# Reading the interface between a minibinder and a PqqD family protein

Target, a PqqD family protein from Actinomycetes: MMAITTAPGVTQRMLANGHLELTCRTTNRHIECEPVAAAMWIALKQHNGDVDQAATTLSTLWETNEDDTRYDLIALAGSLCSLGMATES

Starting minibinder, 86 residues: MSEEERLERMFREDLEEAARRPPRLRRLILLSYVLKIQDLAGGDPEKIRRWKRIFRRVLEHFEEIQREVARRGGYVPDDPLGIRAQ

This is the structural model for those sequences.
């Protein structure tokens, strides 16, 4: 079971326009998630990194296809892991 | 600035961002507010209820916000999901 969690030393901050900033203290790298990606990250956190549960929550909330939502979550998770902001366990 | 004024400003800026997006993304952004409020409130039910009320009050002005954005231009092209790395 894939679980996506925040990498060590990474903090998050909600910006005024609904974007979510993730900052890694050890690399001084930061990224900005646009509002929909921010919502996906929040849903992952609420479900302790469980992509399947986050996909169910988001697809229900958004009235979107669950499989499509899962693929978007997996893409987000992959990008965040590549950038050092998240880890896969 | 009071917490309420800060939240109203934040919510107005969020609605401006949504108004710049194509209808599909705008809808997703607007529907996502419950998740964002829950996250900001740390799960506190009383804060969530109060902050939802503040959001709804700001949302009553969404048509005005949409007109202001339309006057300025700058709609964002349809992009399924925006993830930006720096």

The binder's second helix lies against target V36, I42, L61 and W62. Its first helix meets the target's turn around A16 to H19, and a short strand near its C terminus pairs with target E32.

All structures and outcomes here are computed, and none has been tested experimentally. Each round mutates the parent sequence, the best design so far, and is compared with it.

## Round 1: E13S+R84S

What happens when serines replace charged residues in the first helix and the strand?

Prediction: The pair is computed to be about neutral. Binder S13 only grazes target A16. Binder S84 gives up arginine's salt bridges to target E32 and E34 but keeps the backbone hydrogen bond to E32, suggesting that strand pairing matters more than this charge. The parent sequence stays.

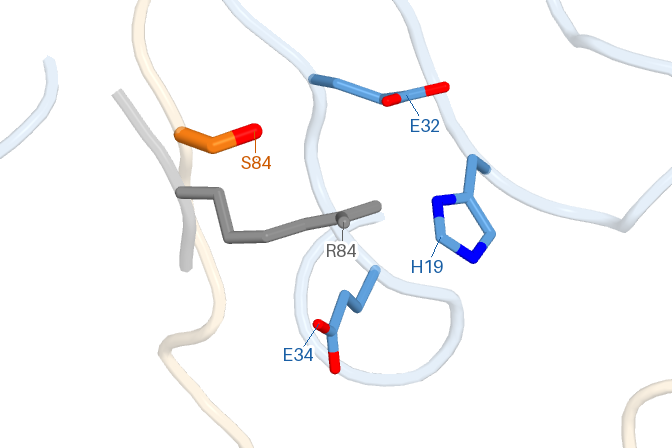
R84S beside target H19, E32 and E34, with the old side chain gray, the new one orange and target residues blue. These views use one predicted model apiece and draw its polar contacts as dashes; the text follows the consensus of the predictions, so the two can differ.

## Round 2: S32L+R84H

How does leucine in the second helix fare alongside histidine in the strand?

Prediction: This variant is far less likely to bind, by the model, and is dropped. Leucine cannot reproduce the hydrogen bond from binder S32 to target W62, and histidine is a short, mostly uncharged substitute for arginine. With no reliable placement of the binder, the new contacts are unknown.

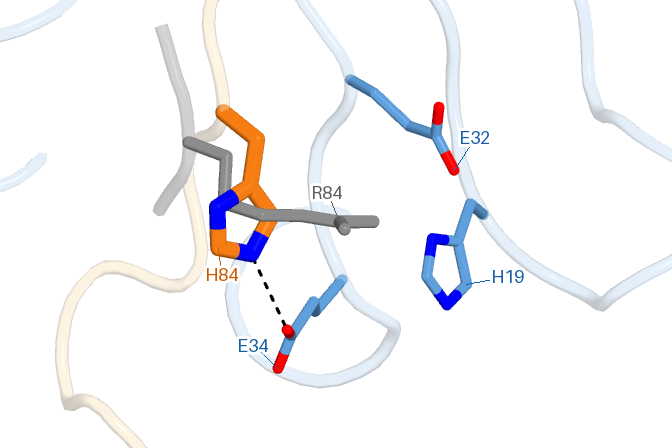
R84H near target H19, E32 and E34.

## Round 3: L35Q+I83W

What if the second helix gains a polar residue and the strand a large ring?

Prediction: The combination is computed to be strongly unfavorable and is set aside. In the parent sequence, binder L35 rests on target L61, and binder I83 on target L76. The variant's arrangement is uncertain, but glutamine may weaken hydrophobic packing and tryptophan may crowd it.

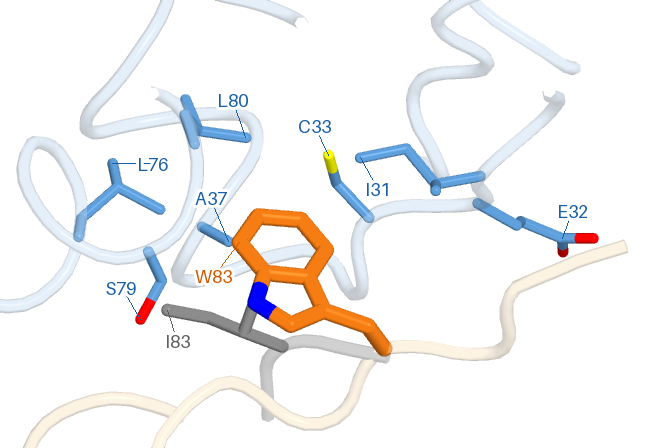
I83W among target I31, C33, L76 and L80.

## Round 4: D14Y+D39E

What follows when aspartates in the first and second helices become tyrosine and glutamate?

Prediction: By the model, binding is much less likely, so the parent sequence stands. Binder D14 hydrogen-bonds to the backbone of target G18, while binder D39 touches target I42 and forms a salt bridge with K45. Either site could be disturbed, though no dependable structure shows how.

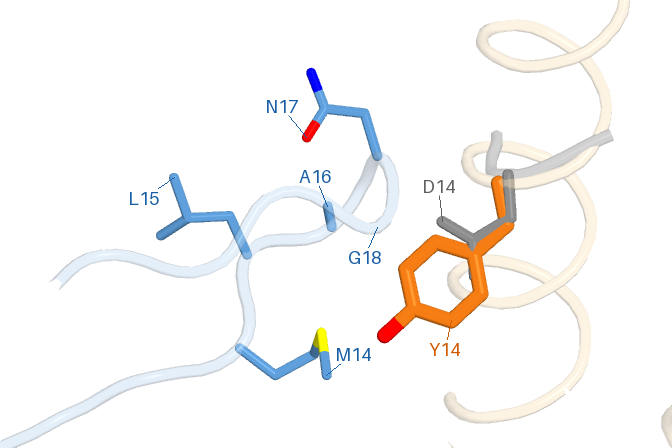
D14Y overlaid on the parent's pose, near target M14 to G18.

## Round 5: L81N+Q86F

How does the design respond to mutations in the loops flanking its strand?

Prediction: The pair is computed to be unfavorable and is not kept. Binder L81 lies against target M40, a greasy neighbor that probably suits asparagine poorly, while binder Q86 only brushes target H30 and I31. The variant's own contacts are unresolved.

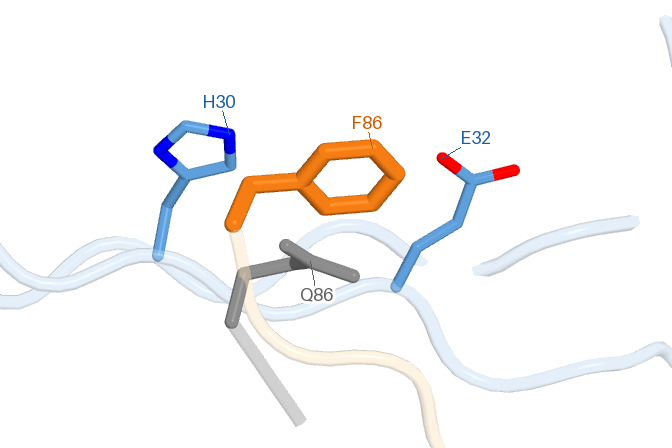
Q86F beside target H30 and E32.

## Round 6: R21N+Q86T

What about shorter side chains in the loop after the first helix and at the C terminus?

Prediction: The design is far less likely to bind, by the model, and neither mutation is retained. Asparagine lacks the charge that pairs binder R21 with target E34, whereas binder Q86 has little contact to lose. That points tentatively to position 21, although the variant cannot be reliably placed.

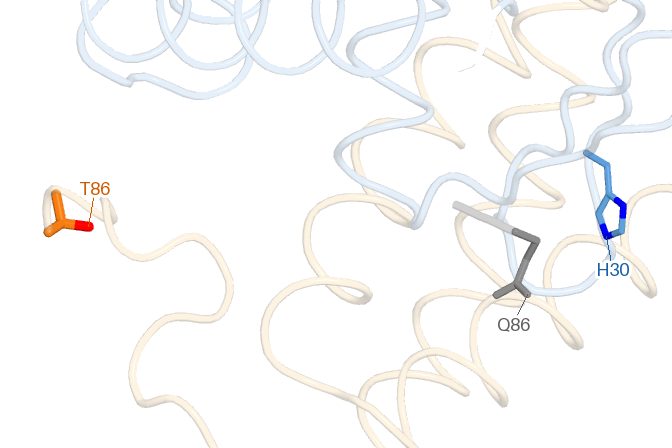
Q86T overlaid on the parent's pose, next to target H30.

## Round 7: S32L

What does this second-helix mutation do alone?

Prediction: It is computed to be strongly unfavorable and is discarded, with no trustworthy bound structure. Binder S32 hydrogen-bonds to target W62, and leucine presumably removes that bond while adding bulk where space is tight. This mutation is enough to account for round 2.

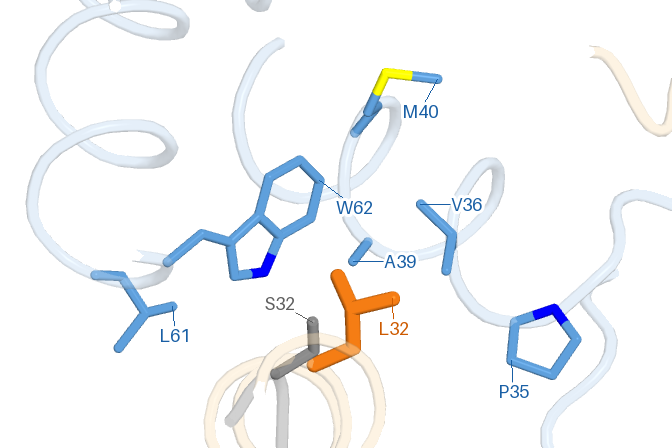
S32L overlaid on the parent's pose, among target P35, V36, A39 and W62.

## Round 8: D14Y

And the first-helix tyrosine by itself?

Prediction: Binding becomes far less likely, by the model, and the parent sequence remains. No clear docking emerges. In this background, losing aspartate's hydrogen bond to the backbone of target G18, or fitting a ring there, appears costly even without D39E.

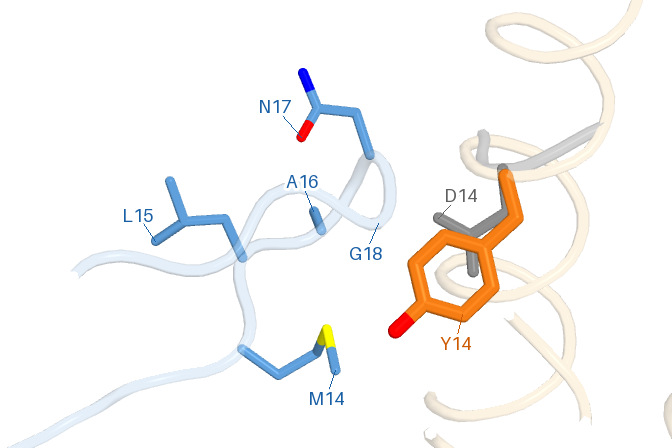
D14Y superimposed on the parent's pose, beside target A16, N17 and G18.

## Round 9: R21N

How does the loop asparagine fare on its own?

Prediction: R21N is computed to be highly unfavorable and is left behind. The bound arrangement is again uncertain, but the likely cost is the salt bridge to target E34. Round 6 needs no contribution from Q86T to explain it.

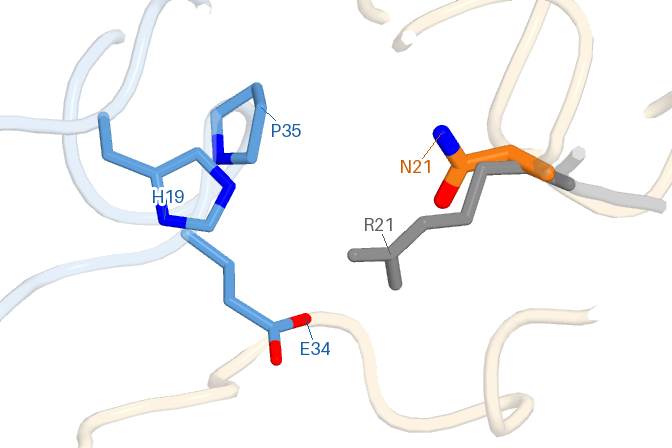
R21N near target H19, E34 and P35.

## Round 10: Q38D+D79S

What if the second helix gains an aspartate while the loop before the strand loses one?

Prediction: The variant is more likely to bind, by the model, and becomes the parent sequence. Binder D38 only skims target Q46, to which glutamine hydrogen-bonds. Binder S79 lightly meets target E34, where D79 has no steady partner. These contacts do not explain the gain, though removing a negative charge near E34 may ease repulsion.

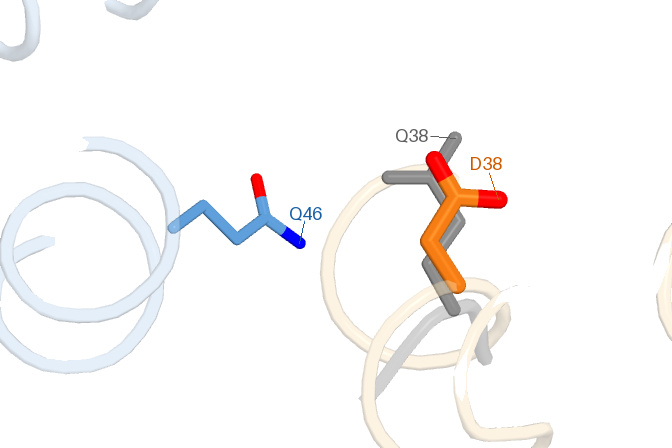
Q38D beside target Q46.

## Round 11: E17I+R21K

What comes of isoleucine in the first helix and lysine in the following loop?

Prediction: Together they are computed to be strongly unfavorable, and neither is kept. Binder E17 and R21 both hydrogen-bond to target H19, and R21 pairs with target E34. Isoleucine cannot join this polar network, and lysine offers the charge with different geometry. Without a reliable structure, either could be responsible.

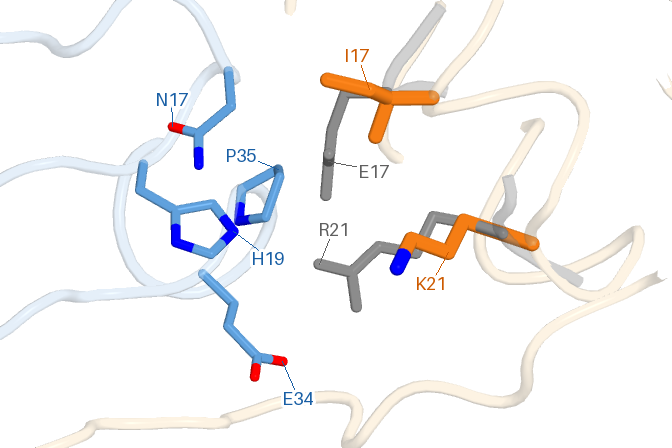
E17I+R21K near target N17, H19, E34 and P35.

## Round 12: D14Y+D39E

How do these helix mutations fare in the current parent sequence?

Prediction: Here the pair is computed to be favorable and is carried forward. Binder Y14 lies against target G18 in place of aspartate's hydrogen bond. Binder E39 trades the salt bridge with target K45 for a hydrogen bond to target Q12, and touches M14 as well as I42. The contrast with round 4 shows that the pair's effect depends on Q38D+D79S, for reasons the contacts leave unclear.

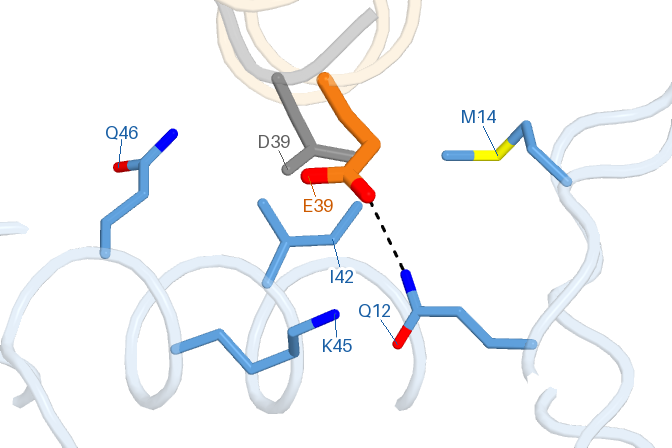
D39E among target Q12, M14, I42 and K45.

## Round 13: M10F+G82N

What happens with phenylalanine in the first helix and asparagine just before the strand?

Prediction: The design is less likely to bind, by the model, and is dropped. Binder F10 reaches target L15 as well as A16. However, binder N82 loses glycine's backbone hydrogen bond to target E34, and binder R84 loses its own to target E32. Loosened strand pairing plausibly outweighs the added packing.

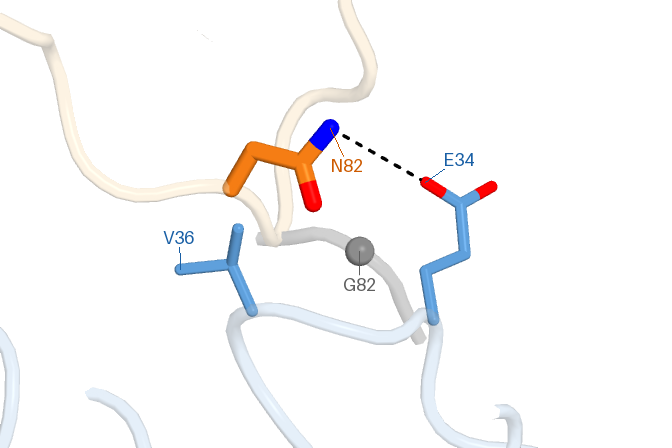
G82N near target E34 and V36, with the old binder laid onto the new pose.

## Round 14: L31M+I83Y

What about methionine in the second helix and tyrosine in the strand?

Prediction: This combination is computed to be unfavorable, so the parent sequence holds. Binder M31 keeps target W62 and adds E63. Binder Y83 leaves isoleucine's partners, target I31 and L76, for target C33, S79 and L83, hydrogen-bonding to that serine. The new contacts may not repay the loss of isoleucine's fit.

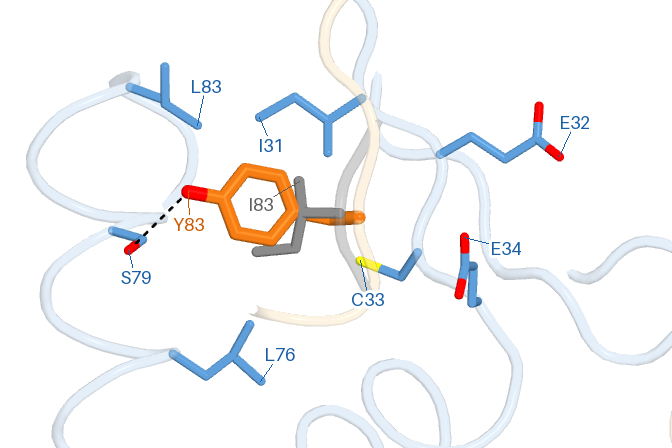
I83Y among target I31, C33, L76, S79 and L83.

## Round 15: L81F

How does an aromatic ring fare in the loop before the strand?

Prediction: By the model, L81F is far less likely to bind, and it is rejected. Leucine makes only glancing contact, whereas phenylalanine presses against target M40, D72 and A75. Meanwhile, binder K36, S79 and R84 lose hydrogen bonds to target L15, E34 and H19, respectively. Seating the ring may shift the wider interface.

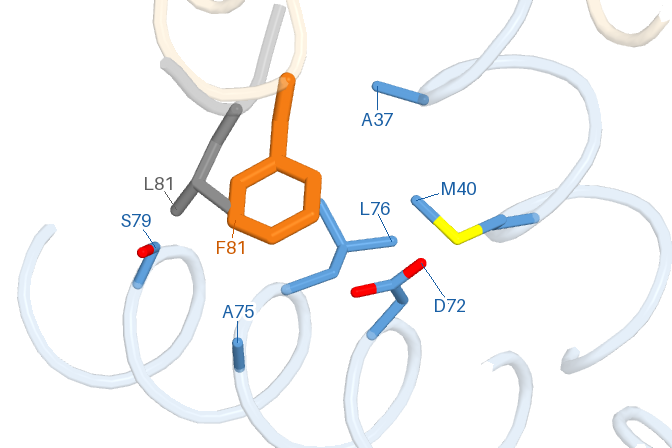
L81F beside target M40, D72 and A75.

## Round 16: L59G

What does glycine do in the third helix?

Prediction: It is computed to be strongly unfavorable and is not adopted. Binder L59 has no steady target contact, yet the variant finds no convincing placement. Glycine removes hydrophobic bulk and favors helices poorly, so it probably weakens the fold supporting the interface.

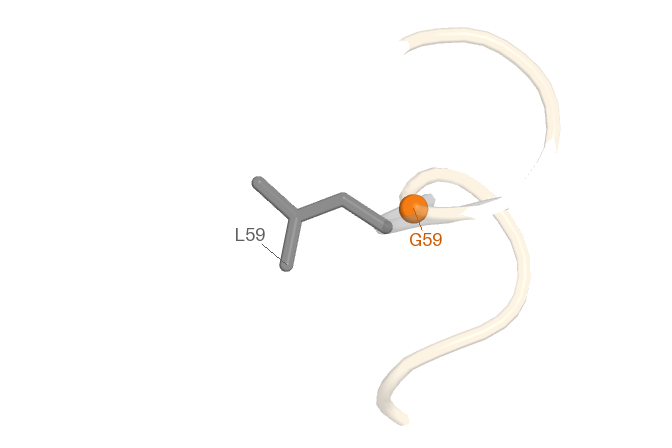
L59G, with no target residue close enough to draw.

## Round 17: Y14L+R21K

What if leucine in the first helix accompanies lysine in the next loop?

Prediction: Binding is much less likely, by the model, and the parent sequence stays. The mutations alter binder Y14's fit against target G18 and binder R21's pairing with target E34, leaving the new contacts unknown. R21K is shared with round 11, which casts suspicion on lysine without isolating it.

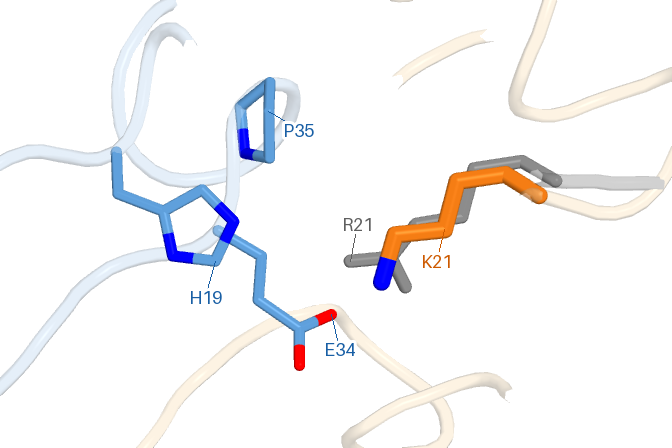
R21K overlaid on the parent's pose, near target H19, E34 and P35.

## Round 18: K36Q+G82N

How does asparagine before the strand combine with glutamine in the second helix?

Prediction: The variant is about as likely to bind, by the model, and does not replace the parent sequence. Binder Q36 stays against target M14 while its hydrogen bond moves from the backbone of target L15 to G18. Binder N82 keeps the backbone bond to target E34 and adds further contact there. Asparagine thus seems tolerable when strand pairing survives.

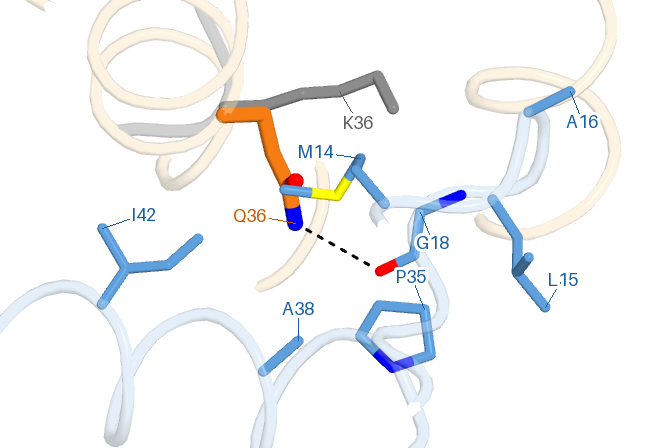
K36Q near target M14, L15 and G18.

## Round 19: L25T

What does threonine do near the start of the second helix?

Prediction: L25T is computed to be favorable and joins the parent sequence. Both side chains merely graze target V36. Elsewhere, binder R84 settles against target E34 and loses its hydrogen bond to target H19. These small shifts do not clearly explain the gain.

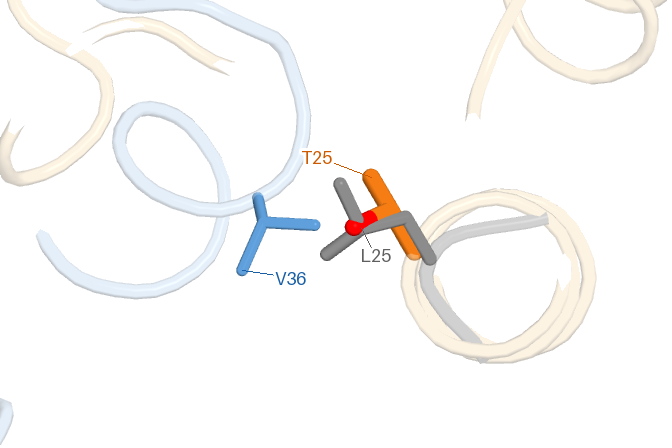
L25T beside target V36.

## What this target wants from a binder

The best design in the series carries D14Y+L25T+Q38D+D39E+D79S. By the model, it is far more likely to bind than the start, and its interface is confidently predicted.

Final sequence: MSEEERLERMFREYLEEAARRPPRTRRLILLSYVLKIDELAGGDPEKIRRWKRIFRRVLEHFEEIQREVARRGGYVPDSPLGIRAQ

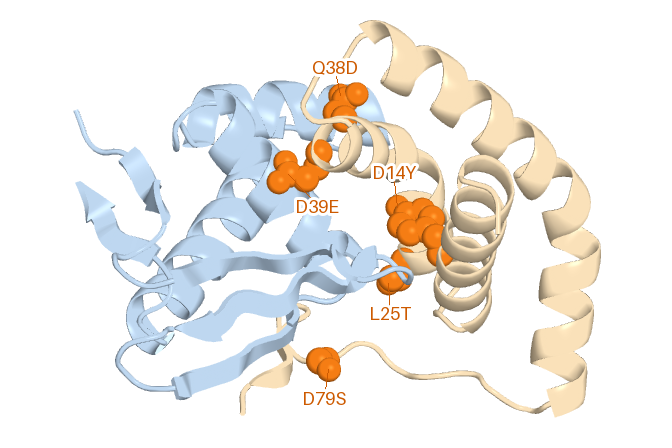
The final complex, with the target pale blue, the binder pale orange and side chains that differ from the start as orange spheres.

The predictions favor a hydrophobic face on the second helix, with binder L28, L31, V34 and L35 covering target V36, A39, L61 and W62. Within that face, they prefer a small, polar serine at binder position 32 for its bond to target W62.

Around target H19 and E34, they favor polar partners: arginine at binder position 21 and, less certainly, glutamate at 17. Along the strand, they favor intact backbone bonds from binder positions 82 and 84 to target E34 and E32, with isoleucine at binder position 83 against target I31 and L76. The side chain at binder position 84 seems more negotiable.

Binder D38 and S79 are favored as a pair, and Y14 with E39 only once that pair is present. Threonine is preferred to leucine at binder position 25.

The predictions argue against leucine at binder position 32, losing the charge at 21, phenylalanine at 81 and glycine at 59. Large rings at 83 also look risky, though they appear only in paired mutations. Added contact tends not to be favored when it disturbs the hydrogen bonds that position the rest of the binder.